# A nanobody against a TNase-like protein from Cytophagia

The surface this nanobody covered, on a TNase-like domain-containing protein from Cytophagia, combined a helical patch of tryptophan, isoleucine and arginine with neighbouring loops rich in charged residues. All structures and binding effects here were computed rather than measured, and may be mistaken.

Target sequence: MKSTLICLLILCSIPLSAEELHGVITRVVDGNTVILATPDYEDLTILLKGIDSPESGQRFSDESRRLLENLLLGKRVSVQIHGKDRHGNRLAIFQVNGVDPRRELVKHGLAWTLEEDPELEAVREEARAQGKGIWEEADPTPPWIYRRQQAMLQVKSS

Starting nanobody: QVQLQESGGGLVQPGGSLRLSCAASGSISSNNLMGWYRQAPGKQREQVATILGGRYTNYADSVKGRFTISRDNAKNTVYLQMNSLKPEDTAVYYCNAQLVSGGEWTEWSWGQGTQVTVSS

Predicted starting complex, target first:
């Protein structure tokens, strides 16, 4: 009786782990978004989970994209998918040569943290204390606020 | 869908204070961008203040130093403390909740609004 239940619990406890994808980063769209080419099918839009980078038109947008290019462009990666946004774009966490690109962006003040990840929050707090990148300003505009402001202007002009 | 209920509006003299509350009837998370917006008669709705989690706040220039947004997760409530009120602050104030994920936002819910009138 109890042994059968233990076997069932072990089978039910097979982790529903995040989907893992393998491929090459063929393009960095911006400081948050890359294109992953897989061996057998279409290029996939991949977002770095739990961060947001300066939008086009904001200060440090180009710097964020270039840092991500230096780290990732042309690299073979194994990414873990941790969900999708409302457009179906995959949210991913991964490392290249032991380096998490999210951590590097946040460390240089080139991305905002969206989630309460203690490691990334500690890195962001240090970057802010040192006045890195985005944190050169006392009250920088977040990209999610900037995007809403731009969307309001676009509606007016159309 | 989250339902939002504003309260705390009213009539106040210049220099006075009010605290607006926005109670959410559904679950909100640290990934919800909560905000206060206002619309004066004949004007477009404008962003007043936003809060993401307990750590990111943003304010319109016209209210910096006078208004404070805060969040009480236990009560599922967002507050706007408005100090040193001016006649220019007269408007209907709306609460908003949005999900911020992967650099995208999804318009989620608006409250019905609460009137704030600053008049001598």
């Amino acid at each position: 009786m109890k042994s059968t239940l233990i076997c069932l619990l072990i089978l039910c406890s097979i982790p529903l782990s995040a989907e893992e994808l393998h491929g090459v980063i063929t393009r960095v769209v911006d400081g948050n978004t890359v294109i992953l080419a897989t061996p057998d099918y279409e290029d996939l839009t991949i977002l770095l989970k739990g961060i947001d980078s300066p939008e086009s038109g904001q200060r440090f947008s180009d710097e964020s994209r270039r840092l991500l290019e230096n780290l990732l462009l042309g690299k073979r990666v194994s990414v873990q998918i941790h969900g999708k946004d409302r457009h179906g774009n995959r949210l991913a966490i991964f490392q290249v040569n032991g380096v998490d690109p999210r951590r590097e962006l946040v460390k240089h003040g080139l991305a905002w943290t969206l989630e309460e990840d203690p490691e990334l929050e500690a890195v962001r707090e240090e970057a802010r204390a040192q006045g890195k990148g985005i944190w050169e300003e006392a009250d920088p505009t977040p990209p999610w606020i900037y995007r809403r402001q731009q969307a309001m202007l676009q509606v007016k002009s159309s | 869908q989250v339902q939002l209920q504003e309260s705390g509006g009213g009539l106040v003299q210049p220099g006075g204070s009010l605290r607006l509350s926005c109670a959410a009837s559904g679950s909100i998370s640290s990934n919800n961008l909560m905000g206060w917006y206002r619309q004066a008669p004949g004007k477009q709705r404008e962003q007043v203040a936003t809060i993401l989690g307990g750590r990111y706040t943003n304010y319109a220039d016209s209210v910096k130093g006078r208004f404070t947004i805060s969040r009480d997760n236990a009560k599922n409530t967002v507050y706007l403390q408005m100090n040193s009120l001016k006649p220019e602050d007269t408007a209907v104030y709306y609460c908003n909740a949005q999900l911020v994920s992967g650099g995208e936002w999804t318009e989620w819910s608006w409250g019905q609004g609460t009137q704030v009138t600053v008049s001598s």

Numbering runs sequentially along each chain, without an antibody scheme. Substituted residues belong to the binder, and the partners they touch belong to the target.

Initially, the binder's CDR2 lay against target Trp112, Trp144 and Ile145, its CDR3 reached Arg86 and His87, and its framework Tyr37 met Arg148.

## Arg31, Ala98 and Ser102

The first design put arginine in place of Asn31, alanine in place of Gln98 and serine in place of Gly102. Gln98 had hydrogen-bonded to target Arg148; the other two only grazed the surface.

Predicted binding improved, and this became the current lead. Ser102 hydrogen-bonded to the target backbone at Leu48, Gly50 and Ile51, Arg31 rested against Glu115, and Ala98 made no lasting contact. Anchoring CDR3 plausibly helped, though no substitution was tested alone.

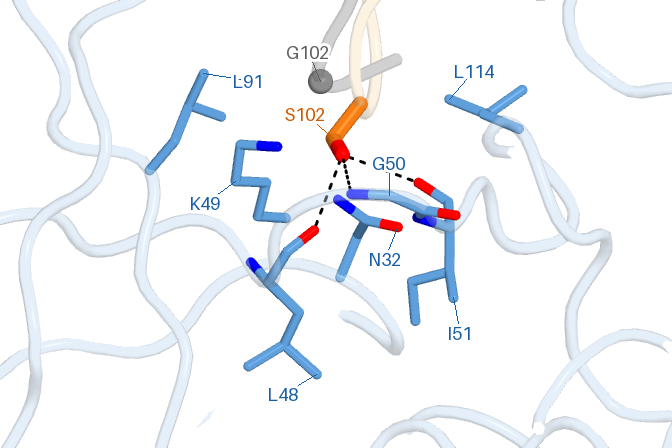
Serine in place of Gly102 near target Leu48, Gly50 and Ile51, with the old side chain gray, the new one orange and target residues blue. Only one of the repeated predictions is pictured each time, with dashes for its possible hydrogen bonds; a bond that most other predictions lack is treated as absent in the text.

## Ile50, Phe52 and Ala102

Next came isoleucine in place of Thr50, phenylalanine in place of Leu52 and alanine in place of Ser102. The old residues had contacted target Ile145, Trp144 and the loop backbone, respectively.

Engineered into the current lead, these greatly loosened modelled binding. No reliable complex emerged. Losing the serine hydroxyl or crowding CDR2 could have been responsible.

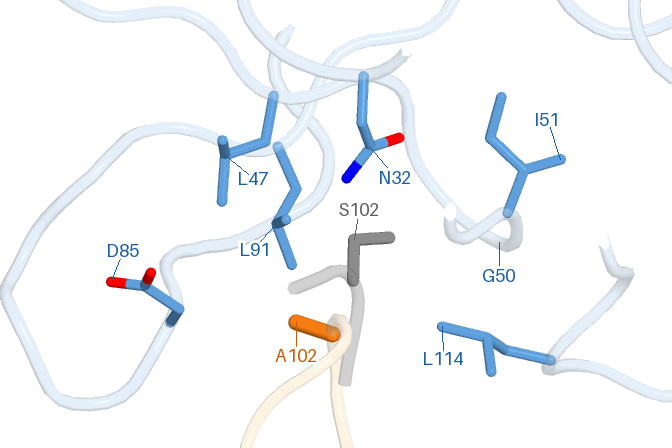
Alanine in place of Ser102 near target Gly50 and Ile51.

## Ile31, Gln58 and Gly107

This design had isoleucine in place of Arg31, glutamine in place of Asn58 and glycine in place of Glu107. Arg31 had touched target Glu115, Asn58 had touched Ile145, and Glu107 had formed a salt bridge with Arg148.

Incorporating them sharply reduced predicted affinity. The binder could not be placed with confidence, so the lost salt bridge was only one possible cause.

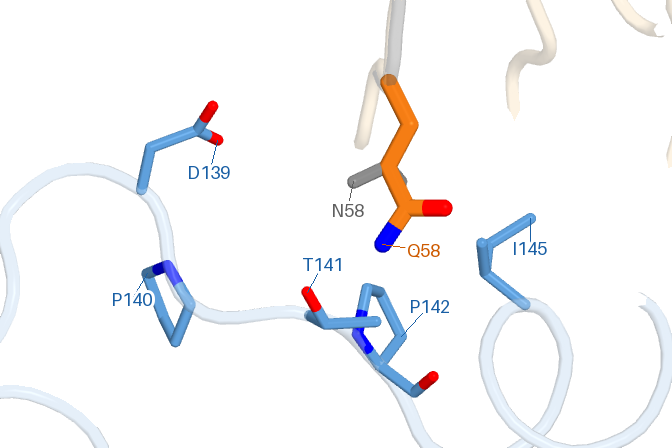
Glutamine in place of Asn58, overlaid on the earlier pose near target Pro142 and Ile145.

## Gly52, Asp103 and Tyr107

Glycine went in place of Leu52, aspartate in place of Gly103 and tyrosine in place of Glu107. Leu52 had leaned on target Trp144, Gly103's backbone had hydrogen-bonded to Asp52, and Glu107 had paired with Arg148.

Computed binding was severely impaired, and the binding mode was uncertain. An acid beside target Asp52 may have been repelled, but hydrophobic packing and an ion pair were also removed.

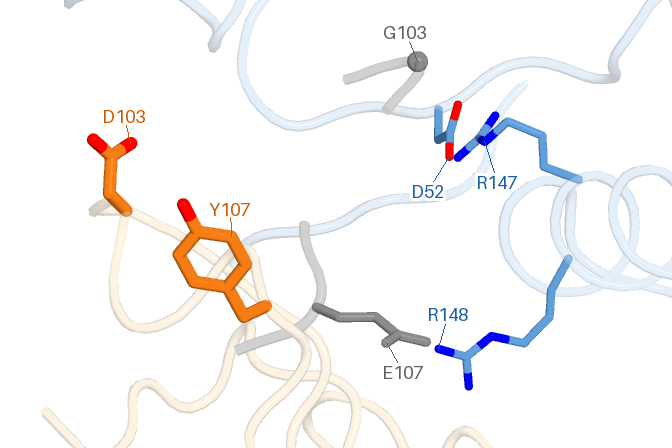
Aspartate in place of Gly103 and tyrosine in place of Glu107, overlaid on the earlier pose near target Asp52 and Arg148.

## Arg103

The sole substitution was arginine in place of Gly103, whose backbone had hydrogen-bonded to target Asp52.

It tightened predicted binding and was carried into the current lead. Arg103 kept that bond, formed salt bridges with target Asp30 and Glu55, and hydrogen-bonded to the backbone of Ser53 and Pro54. A long, positive side chain apparently suited this acidic patch despite nearby Arg147.

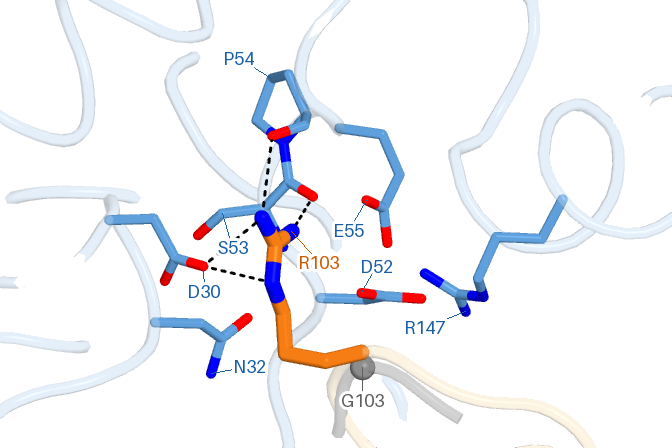
Arginine in place of Gly103 among target Asp30, Asp52 and Glu55.

## Phe56, Asp101 and Trp106

This design carried phenylalanine in place of Tyr56, aspartate in place of Ser101 and tryptophan in place of Thr106. Tyr56 had packed against target Trp112 and Trp144 and hydrogen-bonded to Thr113 and Arg124; the others made glancing contacts.

Expected affinity fell steeply. Phe56 retained most of the packing without the hydrogen bonds, Asp101 met target Asp85, and Trp106 lay on Arg86. Binder Ser102 and Arg103 lost bonds involving backbone, suggesting that CDR3 had been unsettled.

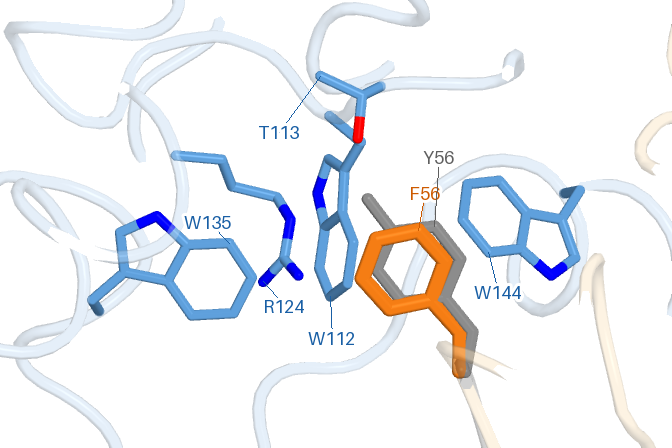
Phenylalanine in place of Tyr56 near target Trp112, Thr113 and Arg124.

## Gln54, Arg58 and Gln105

Glutamine was put in place of Gly54, arginine in place of Asn58 and glutamine in place of Trp105. Gly54 had no stable partner, Asn58 had touched target Ile145, and Trp105 had rested on Arg147 and Arg148.

Predicted binding improved, making this the current lead. Arg58 formed a salt bridge with target Asp139 and hydrogen bonds along that loop to Thr141. Gln105 hydrogen-bonded to Arg147 and the Trp144 backbone, while Gln54 just brushed Glu116. The added polar contacts probably contributed, in unknown shares.

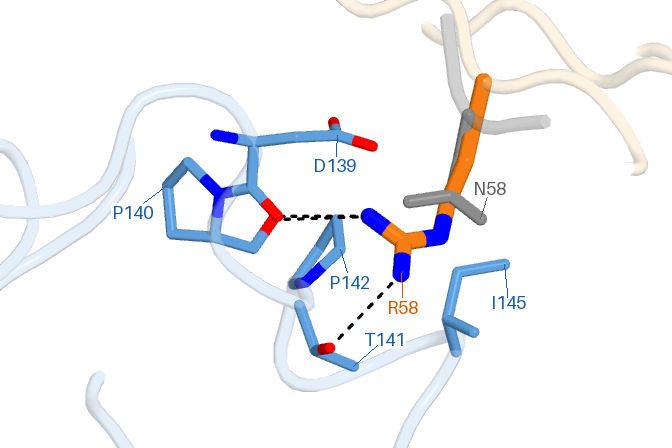
Arginine in place of Asn58 along target Asp139 to Pro142.

## Met32, Gln101 and Trp104

Here methionine stood in place of Asn32, glutamine in place of Ser101 and tryptophan in place of Glu104. The first two had been peripheral, while Glu104 had formed a salt bridge with target Arg86.

The substitutions greatly loosened modelled binding. The binder shifted, Trp104 lay against target Leu47 and Arg147, and Met32 and Gln101 found no consistent partners. Exchanging an ion pair for bulk may have displaced CDR3.

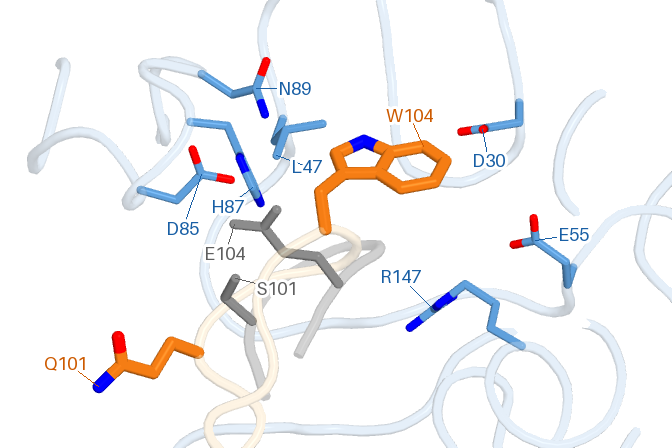
Tryptophan in place of Glu104 and glutamine in place of Ser101 near target Leu47, His87 and Arg147.

## Asp99

This design put aspartate in place of Leu99, which had no regular contact with the target.

Incorporating it sharply reduced predicted affinity. Asp99 also found no partner, so direct contacts did not explain the result. Leucine may have supported the shape of CDR3.

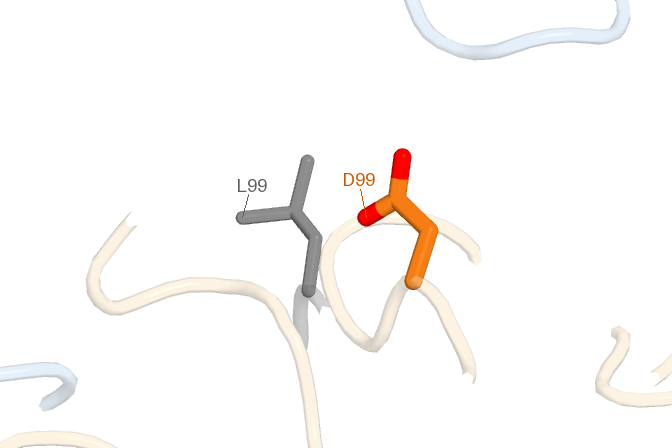
Aspartate in place of Leu99, with no target residue close enough to draw.

## Trp100, Glu101 and Trp106

Tryptophan went in place of Val100, glutamate in place of Ser101 and tryptophan in place of Thr106. Val100 had packed against target Leu114 and Trp144, Ser101 had grazed the surface, and Thr106 had touched Arg86.

Computed binding was heavily impaired. Trp100 kept only Trp144, Glu101 made little contact, and Trp106 stayed on Arg86. Binder Ser102 lost its bond to target Leu48, so larger side chains perhaps disturbed the loop's fit.

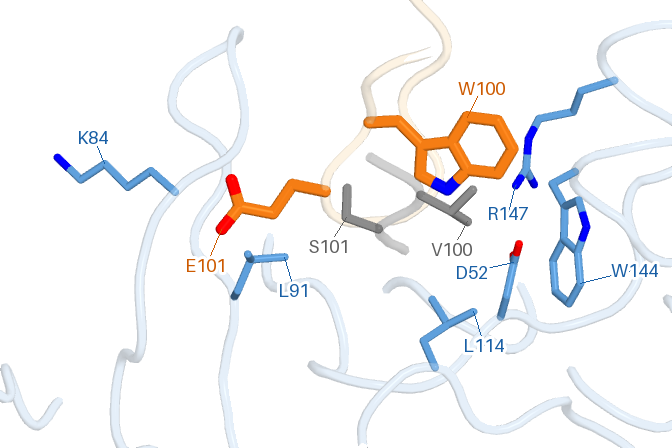
Tryptophan in place of Val100 and glutamate in place of Ser101 near target Leu114 and Trp144.

## Asn33, Arg52 and Leu53

This design had asparagine in place of Leu33, arginine in place of Leu52 and leucine in place of Gly53. Both original leucines had packed against target Trp144, Leu52 also reaching Leu114; Gly53 had no steady partner.

Predicted binding loosened greatly. The nanobody adopted another pose, with Asn33 and Arg52 disengaged and Leu53 skimming target His87. Polar side chains probably made poor partners for Trp144's ring.

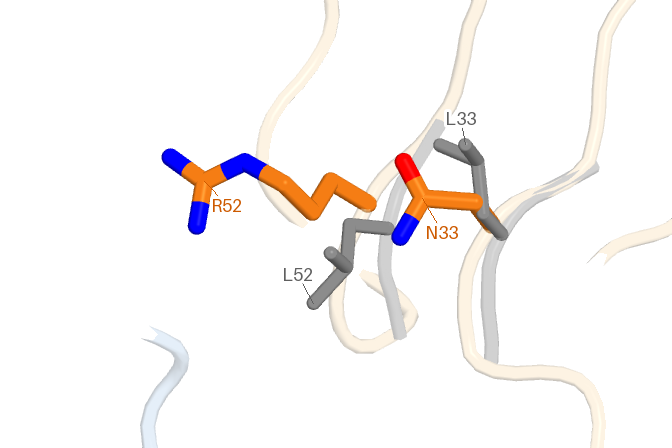
Arginine in place of Leu52 and asparagine in place of Leu33, with the old binder overlaid on the new pose.

## Asp33, Asn58 and Ile101

Next were aspartate in place of Leu33, asparagine in place of Arg58 and isoleucine in place of Ser101. Leu33 had contacted target Trp144, Arg58 had gripped the Asp139 loop, and Ser101 had been marginal.

Together they reduced expected affinity, and the pose moved. Asp33 hydrogen-bonded to Trp144, Ile101 grazed Leu91, and Asn58 kept only its bonds to the loop backbone. Losing arginine's salt bridge and packing was a plausible cost.

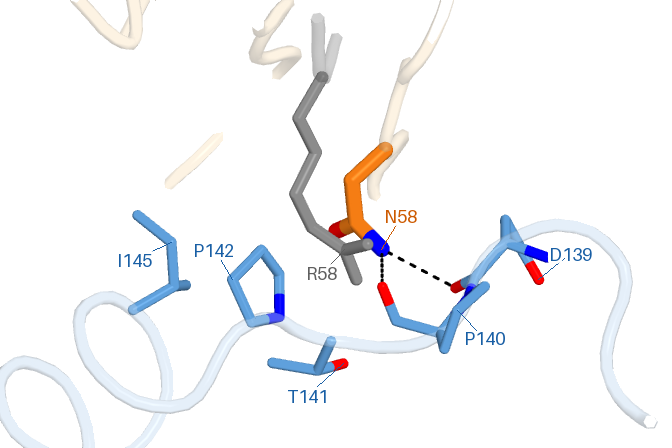
Asparagine in place of Arg58 beside target Asp139 and Pro140.

## Gly55, Asn58 and Gly103

This design put glycine in place of Arg55, asparagine in place of Arg58 and glycine in place of Arg103. These arginines had paired with target Glu121, with Asp139, and with Asp30 and Glu55, respectively.

Modelled binding was impaired. Gly55 scarcely reached Glu115, Asn58 touched only Ile145, and Gly103 kept its backbone bond to Asp52. The missing salt bridges were the likely reason.

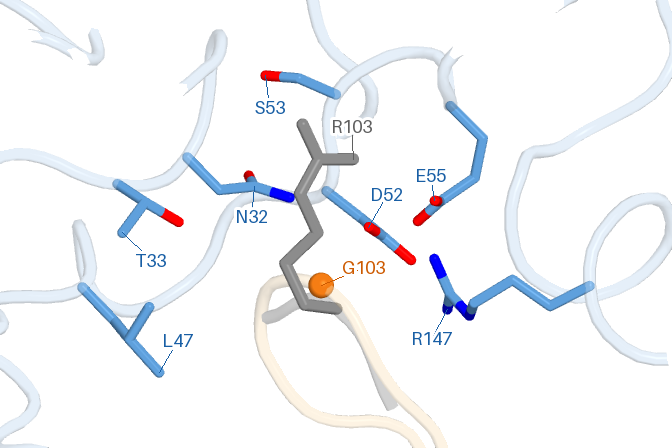
Glycine in place of Arg103 near target Asp52 and Glu55.

## Gln103

The only change was glutamine in place of Arg103, which had bridged target Asp30 and Glu55.

Engineered into the current lead, it greatly loosened predicted binding. Gln103 hydrogen-bonded to target Asp30 and Thr33 but lost the salt bridges and the backbone bond to Asp52. Neutral polarity apparently could not replace arginine's charge and reach, though why this fared worse than the design containing Gly103 was unclear.

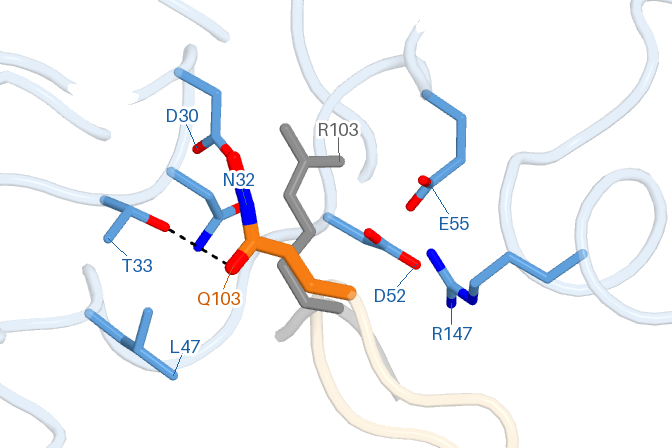
Glutamine in place of Arg103 near target Asp30, Thr33 and Glu55.

## Val56

Valine went in place of Tyr56, which had hydrogen-bonded to target Thr113 and packed against Trp112, Arg124 and Trp144.

Incorporating it left predicted affinity essentially unchanged, and the current lead kept tyrosine. Val56 still touched both tryptophans, suggesting that hydrophobic contact sufficed and that the missing hydroxyl alone did not explain the Phe56 design.

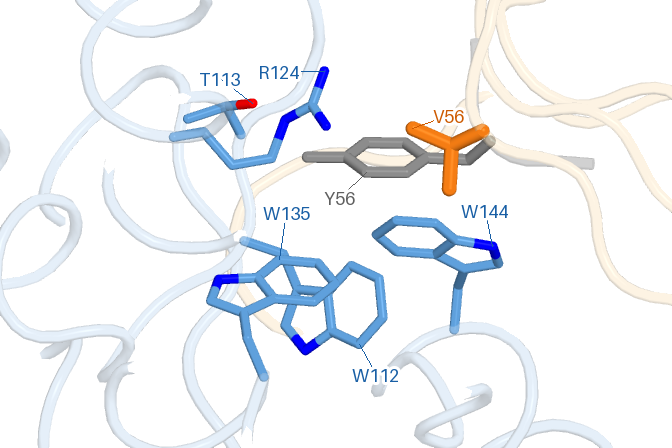
Valine in place of Tyr56 near target Trp112 and Trp144.

## Lys56, Thr104 and Ile106

This design had lysine in place of Tyr56, threonine in place of Glu104 and isoleucine in place of Thr106. Tyr56 had lain against target Trp112 and Trp144, and the other two against Arg86.

Computed binding was severely impaired. In a shifted pose, Lys56 sat near target Arg124, Thr104 hydrogen-bonded to Asp85, and Ile106 touched Trp144. Charge repulsion, lost tryptophan packing and the broken Arg86 salt bridge could each have contributed.

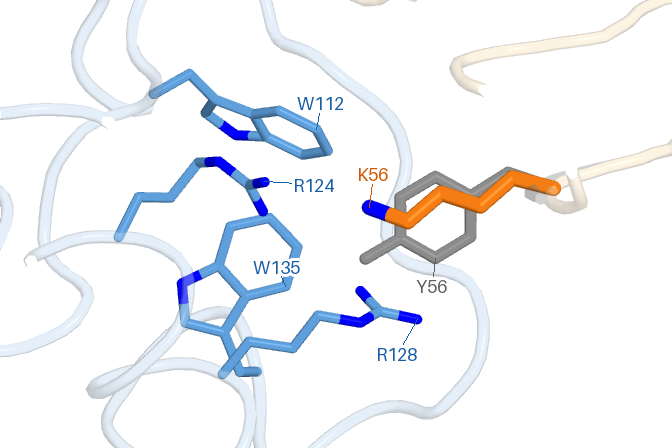
Lysine in place of Tyr56 near target Trp112 and Arg124, with the old binder overlaid on the new pose.

## The resulting nanobody and what the target favored

The best design carried Arg31, Gln54, Arg58, Ala98, Ser102, Arg103 and Gln105. It was predicted to bind far better than the start, with a confidently modelled interface.

Final sequence: QVQLQESGGGLVQPGGSLRLSCAASGSISSRNLMGWYRQAPGKQREQVATILGQRYTRYADSVKGRFTISRDNAKNTVYLQMNSLKPEDTAVYYCNAALVSSREQTEWSWGQGTQVTVSS

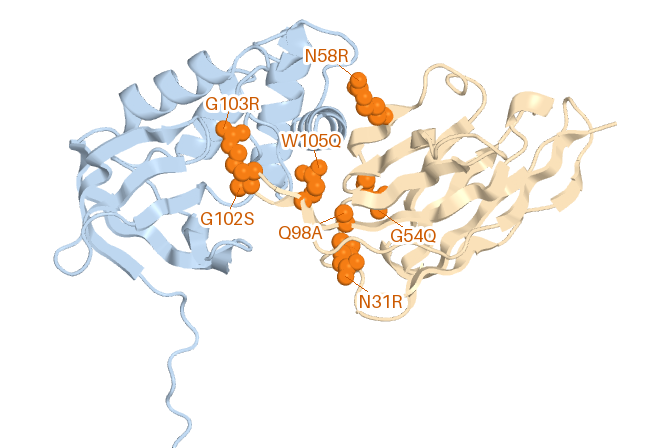
The final complex, with the target pale blue, the binder pale orange and side chains differing from the start as orange spheres.

The predictions favored a hydrophobic centre surrounded by complementary charges. Binder Leu33, Leu52, Val100 and either tyrosine or valine at 56 covered target Trp144 and its neighbours Trp112 and Leu114. Arginine at binder position 103, facing target Asp30 and Glu55, had the clearest support. Grouped substitutions gave less direct support to binder Arg58 against Asp139, Arg55 against Glu121, Glu104 against Arg86, Gln105 against Arg147, and the small hydroxyl-bearing Ser102 against the target backbone.

The predictions argued against glutamine at binder position 103 and aspartate in place of Leu99, even though that leucine made no steady target contact. More tentatively, they disfavored polar or charged side chains in the hydrophobic centre and added bulk at binder positions 100, 101, 104 and 106.